The target was a STAS domain-containing protein.

Target sequence: MVQYLNQQLVVSGKIDFENAEQQYQAGLAIIKKQQSFPLVVDLTELEHGSTLALAVLVQWLRETPKNTGLHFKNVPEKMLKIIQACHLQDDLQMI

Starting nanobody, numbered sequentially along the chain: QVQLVESGGGLVQPGRSLRLSCAASGYKFDFLLMAWYRQAPGKQRELVASIFITGTTHYADSVKGRFTISRDNGKNTVYLQMNSLKPEDTAVYYCNVFLYDYWGQGTQVTVSS

The predicted pose of the binder on its target:
Amino acid sequence: MVQYLNQQLVVSGKIDFENAEQQYQAGLAIIKKQQSFPLVVDLTELEHGSTLALAVLVQWLRETPKNTGLHFKNVPEKMLKIIQACHLQDDLQMI
Amino acid sequence: QVQLVESGGGLVQPGRSLRLSCAASGYKFDFLLMAWYRQAPGKQRELVASIFITGTTHYADSVKGRFTISRDNGKNTVYLQMNSLKPEDTAVYYCNVFLYDYWGQGTQVTVSS
């Protein structure tokens, strides 16, 4: 599930191949409404998302000014390892 | 912009193999998750296989054990090895960046006696 709460894009539950398009479009709609950046993306409640979830996050980031408009909060440890393996740690602002 | 060129399609007999190629060019973050899709006449486009930049793969149930997706990151190229082809594999095959809404012309695969 993707929601706008407390001026943050909140991701909860799992992202899988059945729902990824819907979750992506929901987050994109929130991003397109933003008047200013950065927008915090809260991953605290993200479940079981690894490579597919990371792909969704990167596609969202790509849709922001200069590809820098998202700050990622509470990145899961498994996803952090994948980010490091892909050499994306300098491209993704993690807080 | 991402640019995608599919090739390698053709007419083959059932039980034979084809190897599709996708030459990709683009921008930072492109190619993180690449996928092959197919669309048969009168049907919706469906995901066939995907491959993450580090090599992790996913396959549709209908092609597991017969198709293999691979990539060469040095050449920005994605491949689909299609073995044991069946008439129901007949479709236009497309490659794309996952969730990207831009489609090339595709490459036709026809499996027929």

No binding was measured; every structure and outcome here came from computational prediction.

Round 1 changed the binder's leucine 33 to methionine in CDR1, the first binding loop. The leucine had packed against the target's Ala55. Once this edit was introduced, the nanobody became a tighter binder in the prediction, and the variant became the working design. Met33 kept Ala55 and also reached the target's Thr51 and Leu52, suggesting that a longer, flexible nonpolar chain covered this helical surface more fully.

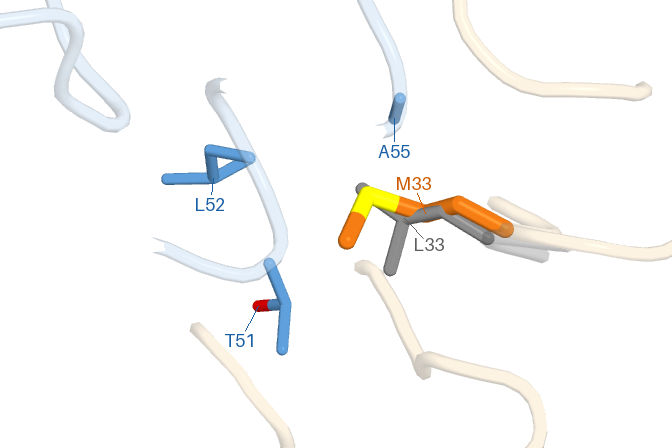
Leucine 33 to methionine beside target Thr51, Leu52 and Ala55, with the old side chain gray, the new one orange and the target's residues blue. Dashes in these pictures mark polar contacts in a single prediction; the text follows the consensus of the predictions, so the two can differ.

Round 2 changed phenylalanine 52 to leucine in CDR2, where the ring had rested on the target's Thr51, Ile82 and Cys86. Against the working design, the edit likely lost on binding by a wide margin, and it was dropped. The model could not place the variant with confidence. Leucine is also hydrophobic, but it may have been too small to span those residues.

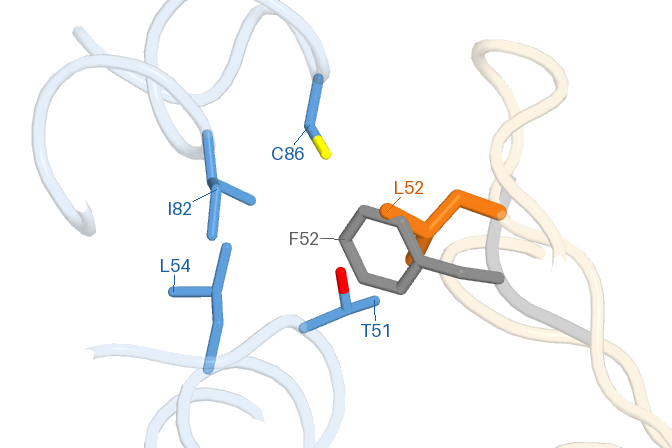
Phenylalanine 52 to leucine, with target Thr51, Leu54, Ile82 and Cys86.

Round 3 changed tyrosine 100 to isoleucine in CDR3. The tyrosine had lain against the target's Arg62. From what the model said, the edit likely diminished binding, so the tyrosine stayed. Ile100 only grazed Arg62, probably because a short, nonpolar side chain had neither the reach nor the chemistry for this charged spot.

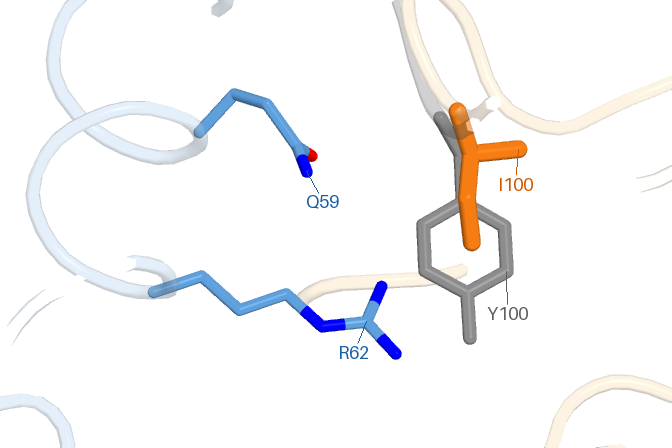
Tyrosine 100 to isoleucine, with target Gln59 and Arg62.

Round 4 changed phenylalanine 29 to leucine in CDR1. The ring had touched the target's Val58, Arg62, Leu88 and Asp91. With leucine introduced, the nanobody was predicted to be a weaker binder, and the edit was set aside. Of those partners, Leu29 kept only Asp91. Losing Val58 and Leu88 presumably cost much of the hydrophobic packing at this position.

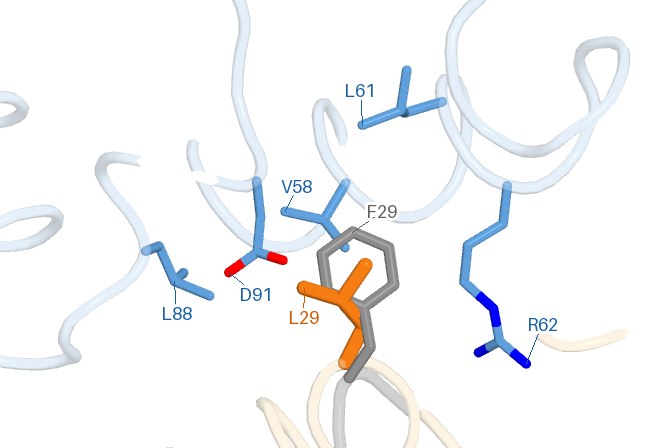
Phenylalanine 29 to leucine, with target Val58, Leu61, Arg62, Leu88 and Asp91.

Round 5 changed the same phenylalanine 29 to isoleucine, again replacing the ring that lay between the target's Val58 and Leu88. This variant likely lost heavily to the working design on binding and was discarded. No reliable pose emerged. Isoleucine branches next to the backbone, which may have made it an even poorer substitute for a flat ring than leucine.

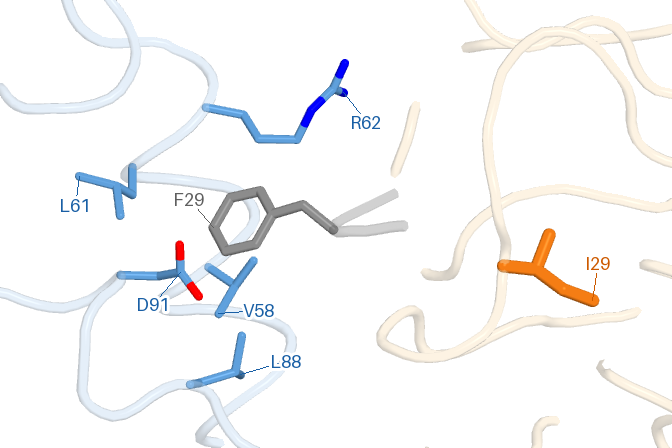
Phenylalanine 29 to isoleucine, superimposed near target Val58, Leu61, Arg62, Leu88 and Asp91.

Round 6 changed histidine 58 to tryptophan in CDR2. The histidine had packed on the target's Phe17 and Leu52. According to the model, the edit likely diminished binding greatly, and it was not kept. Trp58 found no lasting partner and the whole binder shifted, with its Phe29 leaving the target's Val58, Arg62 and Leu88. The larger ring apparently did not fit the original arrangement.

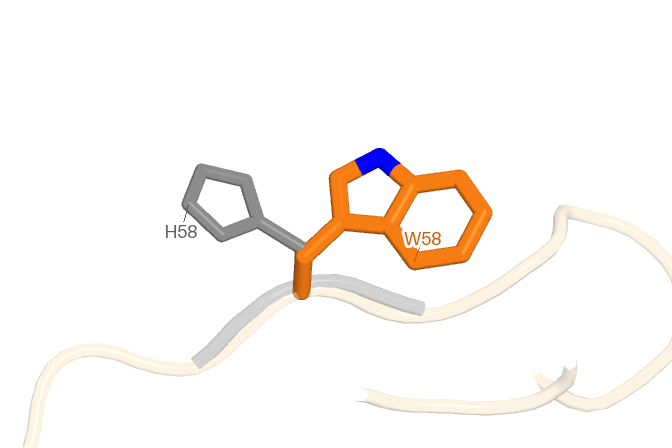
Histidine 58 to tryptophan, with the old binder overlaid and no target residue near enough to draw.

Round 7 changed tyrosine 59 to isoleucine, at a CDR2 position that only brushed the target's Phe17. Once the edit was made, the modelled nanobody was neither a clearly tighter nor a clearly weaker binder, and the working design stood. Ile59 made no consistent contact with the target, so this side chain probably contributed little to the interface in either form.

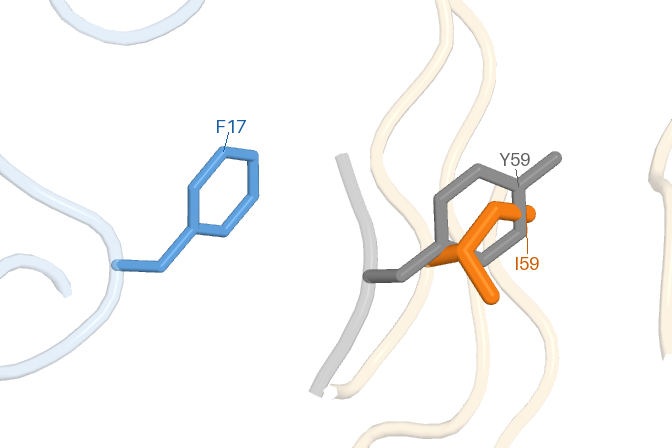
Tyrosine 59 to isoleucine, with target Phe17.

Round 8 changed leucine 32 to tryptophan in CDR1. The leucine had nestled against the target's Val58, Cys86 and Leu88. Against the working design, tryptophan likely lost badly on binding, so leucine remained. The model gave no trustworthy placement for the variant. Crowding was a plausible cause, since a bulky double ring had entered a site that leucine already seemed to fill.

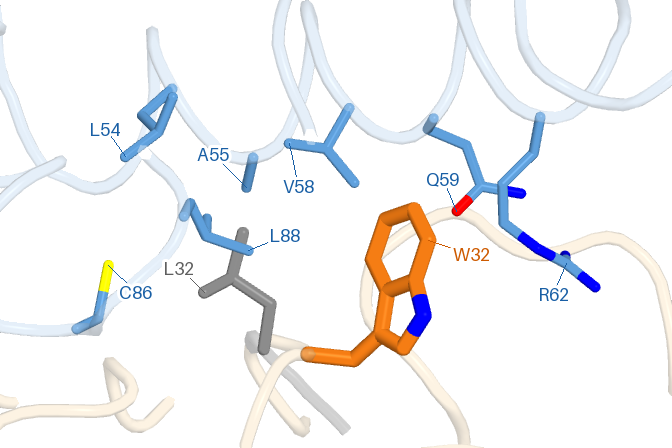
Leucine 32 to tryptophan, superimposed near target residues including Val58, Cys86 and Leu88.

Round 9 changed tyrosine 100 to arginine, replacing the CDR3 ring that lay on the target's Arg62. From what the model said, the edit likely enhanced binding, and it joined Met33 in the working design. Arg100 packed along the target's Gln59 and formed a salt bridge with Glu63. It also brought a positive charge near the target's Arg62, but the favorable pairing seemed to outweigh that repulsion. Unlike isoleucine, arginine offered both length and a charged tip.

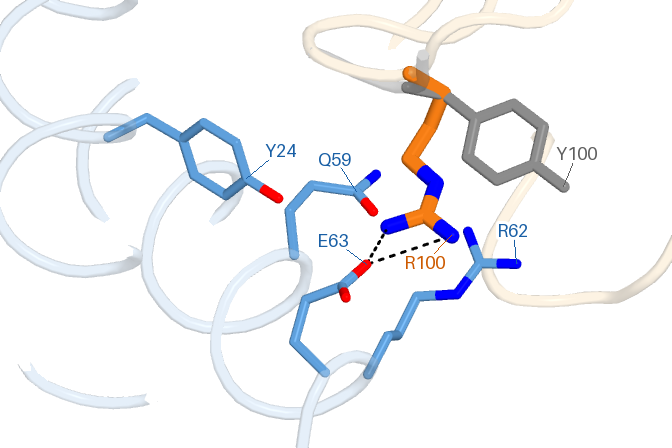
Tyrosine 100 to arginine, with target Tyr24, Gln59, Arg62 and Glu63.

Round 10 changed phenylalanine 52 to leucine again, now alongside Arg100. The ring had still been packing on the target's Thr51, Ile82 and Cys86. With the edit in place, the nanobody became a far weaker binder in the prediction, and phenylalanine was retained. The pose was once more uncertain, suggesting that the new salt bridge could not make up for the missing ring.

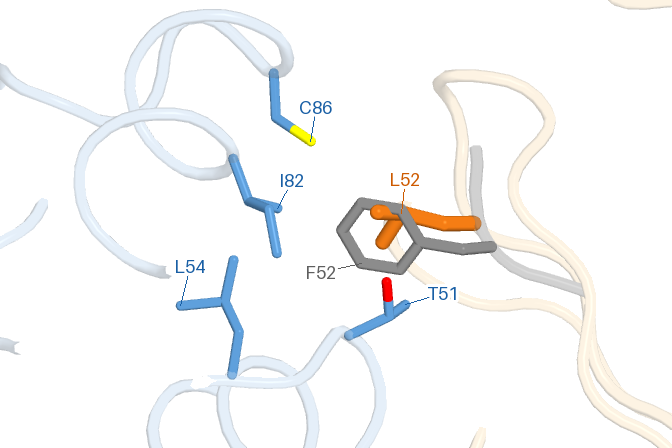
Phenylalanine 52 to leucine, with target Thr51, Leu54, Ile82 and Cys86.

Round 11 changed phenylalanine 52 to threonine, putting a small polar residue at that same site. The variant likely fell far behind the working design on binding and was dropped. Thr52 touched the target's Thr51 but neither Ile82 nor Cys86. The binder shifted, and its Met33 lost the target's Thr51 and Ala55. Together with the leucine results, this suggested that the ring helped anchor the whole pose.

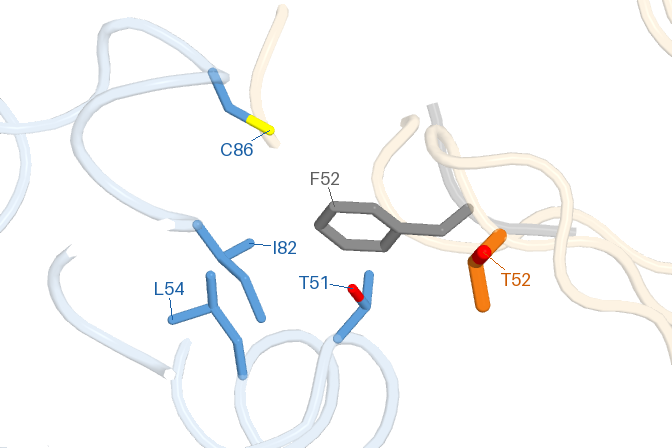
Phenylalanine 52 to threonine, with target Thr51, Leu54, Ile82 and Cys86.

Round 12 changed phenylalanine 98 to valine in CDR3. The phenylalanine had packed on the target's Ala20, Leu52 and Ala55, with a backbone hydrogen bond to Gln59. The model indicated that the edit likely diminished binding sharply, and it went no further. Val98 made only glancing contact with the target's Leu52 and Gln59. Small alanines tend to leave room for a large partner, and valine was probably too short to fill it.

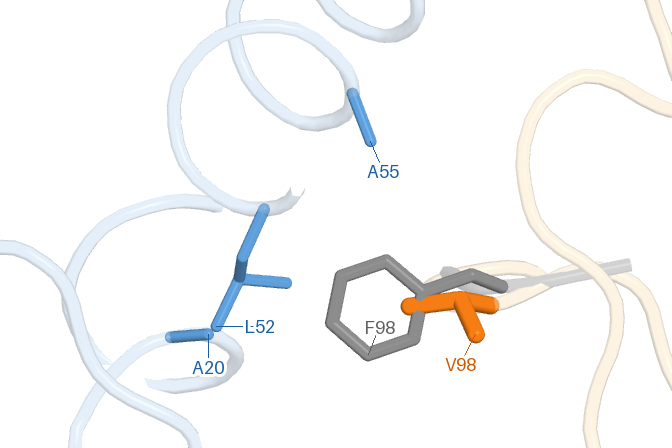
Phenylalanine 98 to valine, with target Ala20, Leu52 and Ala55.

Round 13 changed phenylalanine 29 to tryptophan, enlarging the ring that touched the target's Val58, Arg62, Leu88 and Asp91. Once it was introduced, the nanobody was predicted to be a much weaker binder, and the working design was unchanged. Trp29 kept those partners except Leu88, and some CDR2 and CDR3 contacts slipped. Since both smaller and larger replacements had fared worse, the site seemed to require phenylalanine's particular shape.

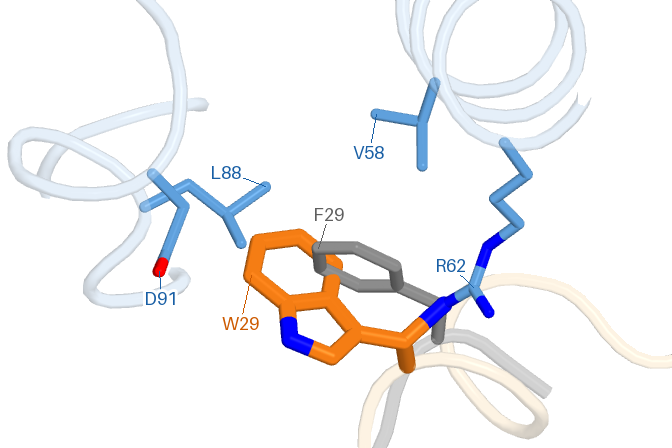
Phenylalanine 29 to tryptophan, with target Val58, Arg62, Leu88 and Asp91.

Round 14 changed isoleucine 53 to arginine in CDR2. The isoleucine had only skimmed the target's Cys86. Against the working design, the edit likely lost on binding and was left out. Arg53 gained a hydrogen bond to the backbone of Cys86, so the contacts did not explain the loss.

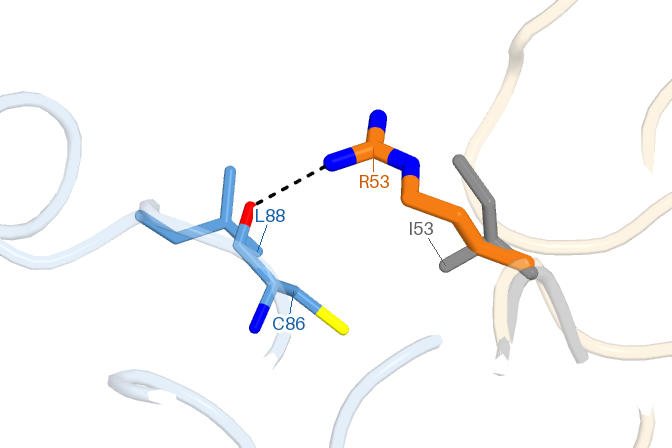
Isoleucine 53 to arginine, with target Cys86 and Leu88.

Round 15 changed isoleucine 53 to tryptophan, at the same light contact with the target's Cys86. By the model's account, this likely diminished binding a great deal, and it was discarded. Trp53 had no stable contact with the target, so its extra bulk added no useful packing.

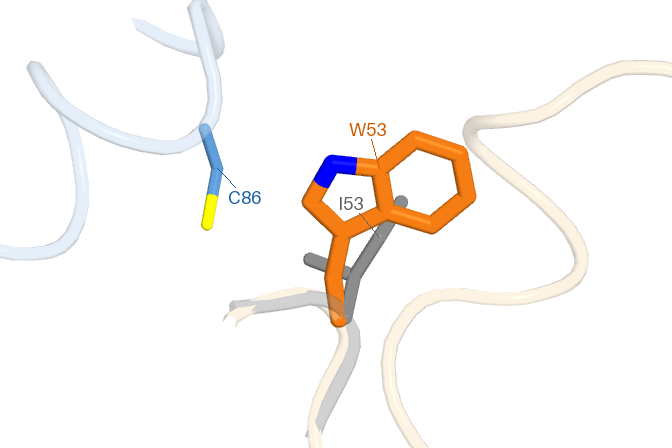
Isoleucine 53 to tryptophan, with target Cys86.

Round 16 changed isoleucine 53 to serine, shortening the side chain beside the target's Cys86. With serine in place, the nanobody became a weaker binder in the model, and isoleucine stayed. Ser53 still grazed Cys86, while the binder's Phe29 traded the target's Arg62 for Leu61. Charged, bulky and small replacements had all done worse, perhaps because isoleucine supported the loop's shape, though the contacts could not establish that.

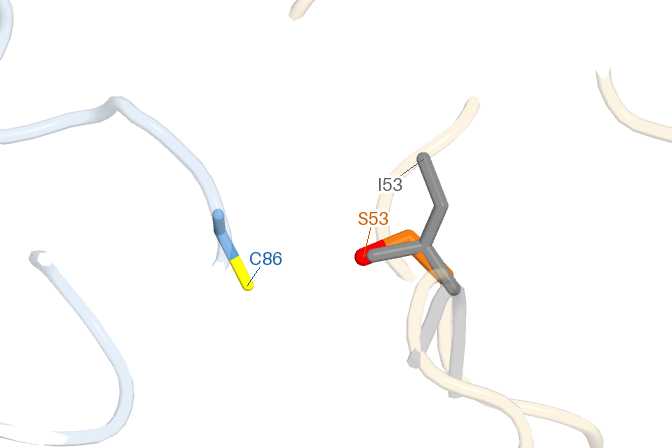
Isoleucine 53 to serine, with target Cys86.

Round 17 changed serine 50 to leucine in CDR2 and valine 97 to tyrosine in CDR3. The serine had lightly touched the target's Phe17 and Leu52, and the valine had brushed Gln59. Against the working design, the pair likely won on binding, and both edits were carried forward. Leu50 packed on Phe17 and Leu52, while Tyr97 had no persistent target contact. The binder also gained hydrogen bonds from His58 to the target's Thr51 and from Arg100 to the target's Gln59. Filling a hydrophobic gap with leucine was a plausible explanation, but neither edit was tested alone, so neither could take the credit.

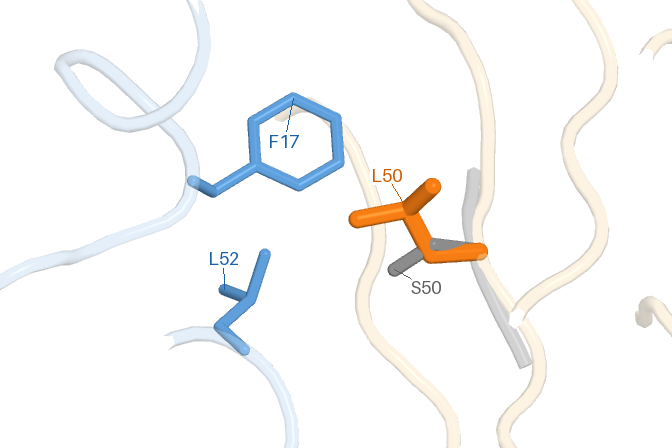
Serine 50 to leucine, with target Phe17 and Leu52.

The best design overall carried Met33, Leu50, Tyr97 and Arg100. It was predicted to bind far better than the starting nanobody, with a confidently modelled interface.

Final sequence: QVQLVESGGGLVQPGRSLRLSCAASGYKFDFLMMAWYRQAPGKQRELVALIFITGTTHYADSVKGRFTISRDNGKNTVYLQMNSLKPEDTAVYYCNYFLRDYWGQGTQVTVSS

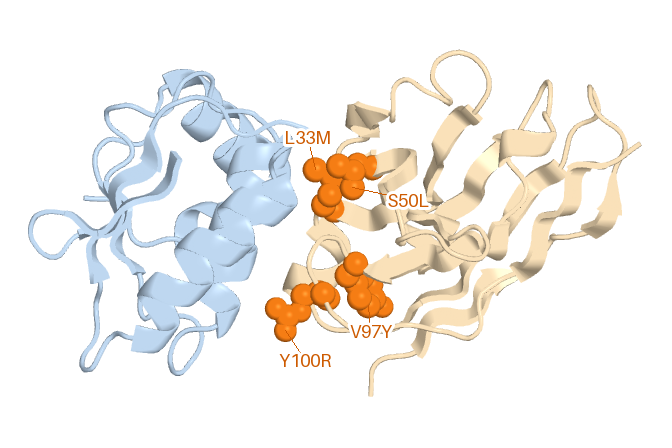
The whole final complex, with the target pale blue, the binder pale orange and the side chains that differ from the start as orange spheres.

For this target, the predictions favored closely fitted hydrophobic side chains with charged partners around them. Binder phenylalanines carried much of the interface: Phe29 on the target's Val58 and Leu88, Phe52 on Thr51, Ile82 and Cys86, and Phe98 on Ala20 and Leu52. Between them, the model preferred leucine at binder position 32 and a flexible methionine at 33. It favored histidine over tryptophan at 58 and isoleucine at 53, and leucine at 50 was favored in combination with tyrosine at 97.

At the polar edge, the predictions favored a long, positively charged side chain at binder position 100, reaching the target's Glu63. The binder's Lys28 and Asp30 also formed salt bridges with the target's Asp91 and Arg62, respectively, although neither was varied. The changes to avoid, on these predictions, were shrinking any of those phenylalanines, putting a short nonpolar residue at 100, and introducing tryptophan at 29, 32, 53 or 58.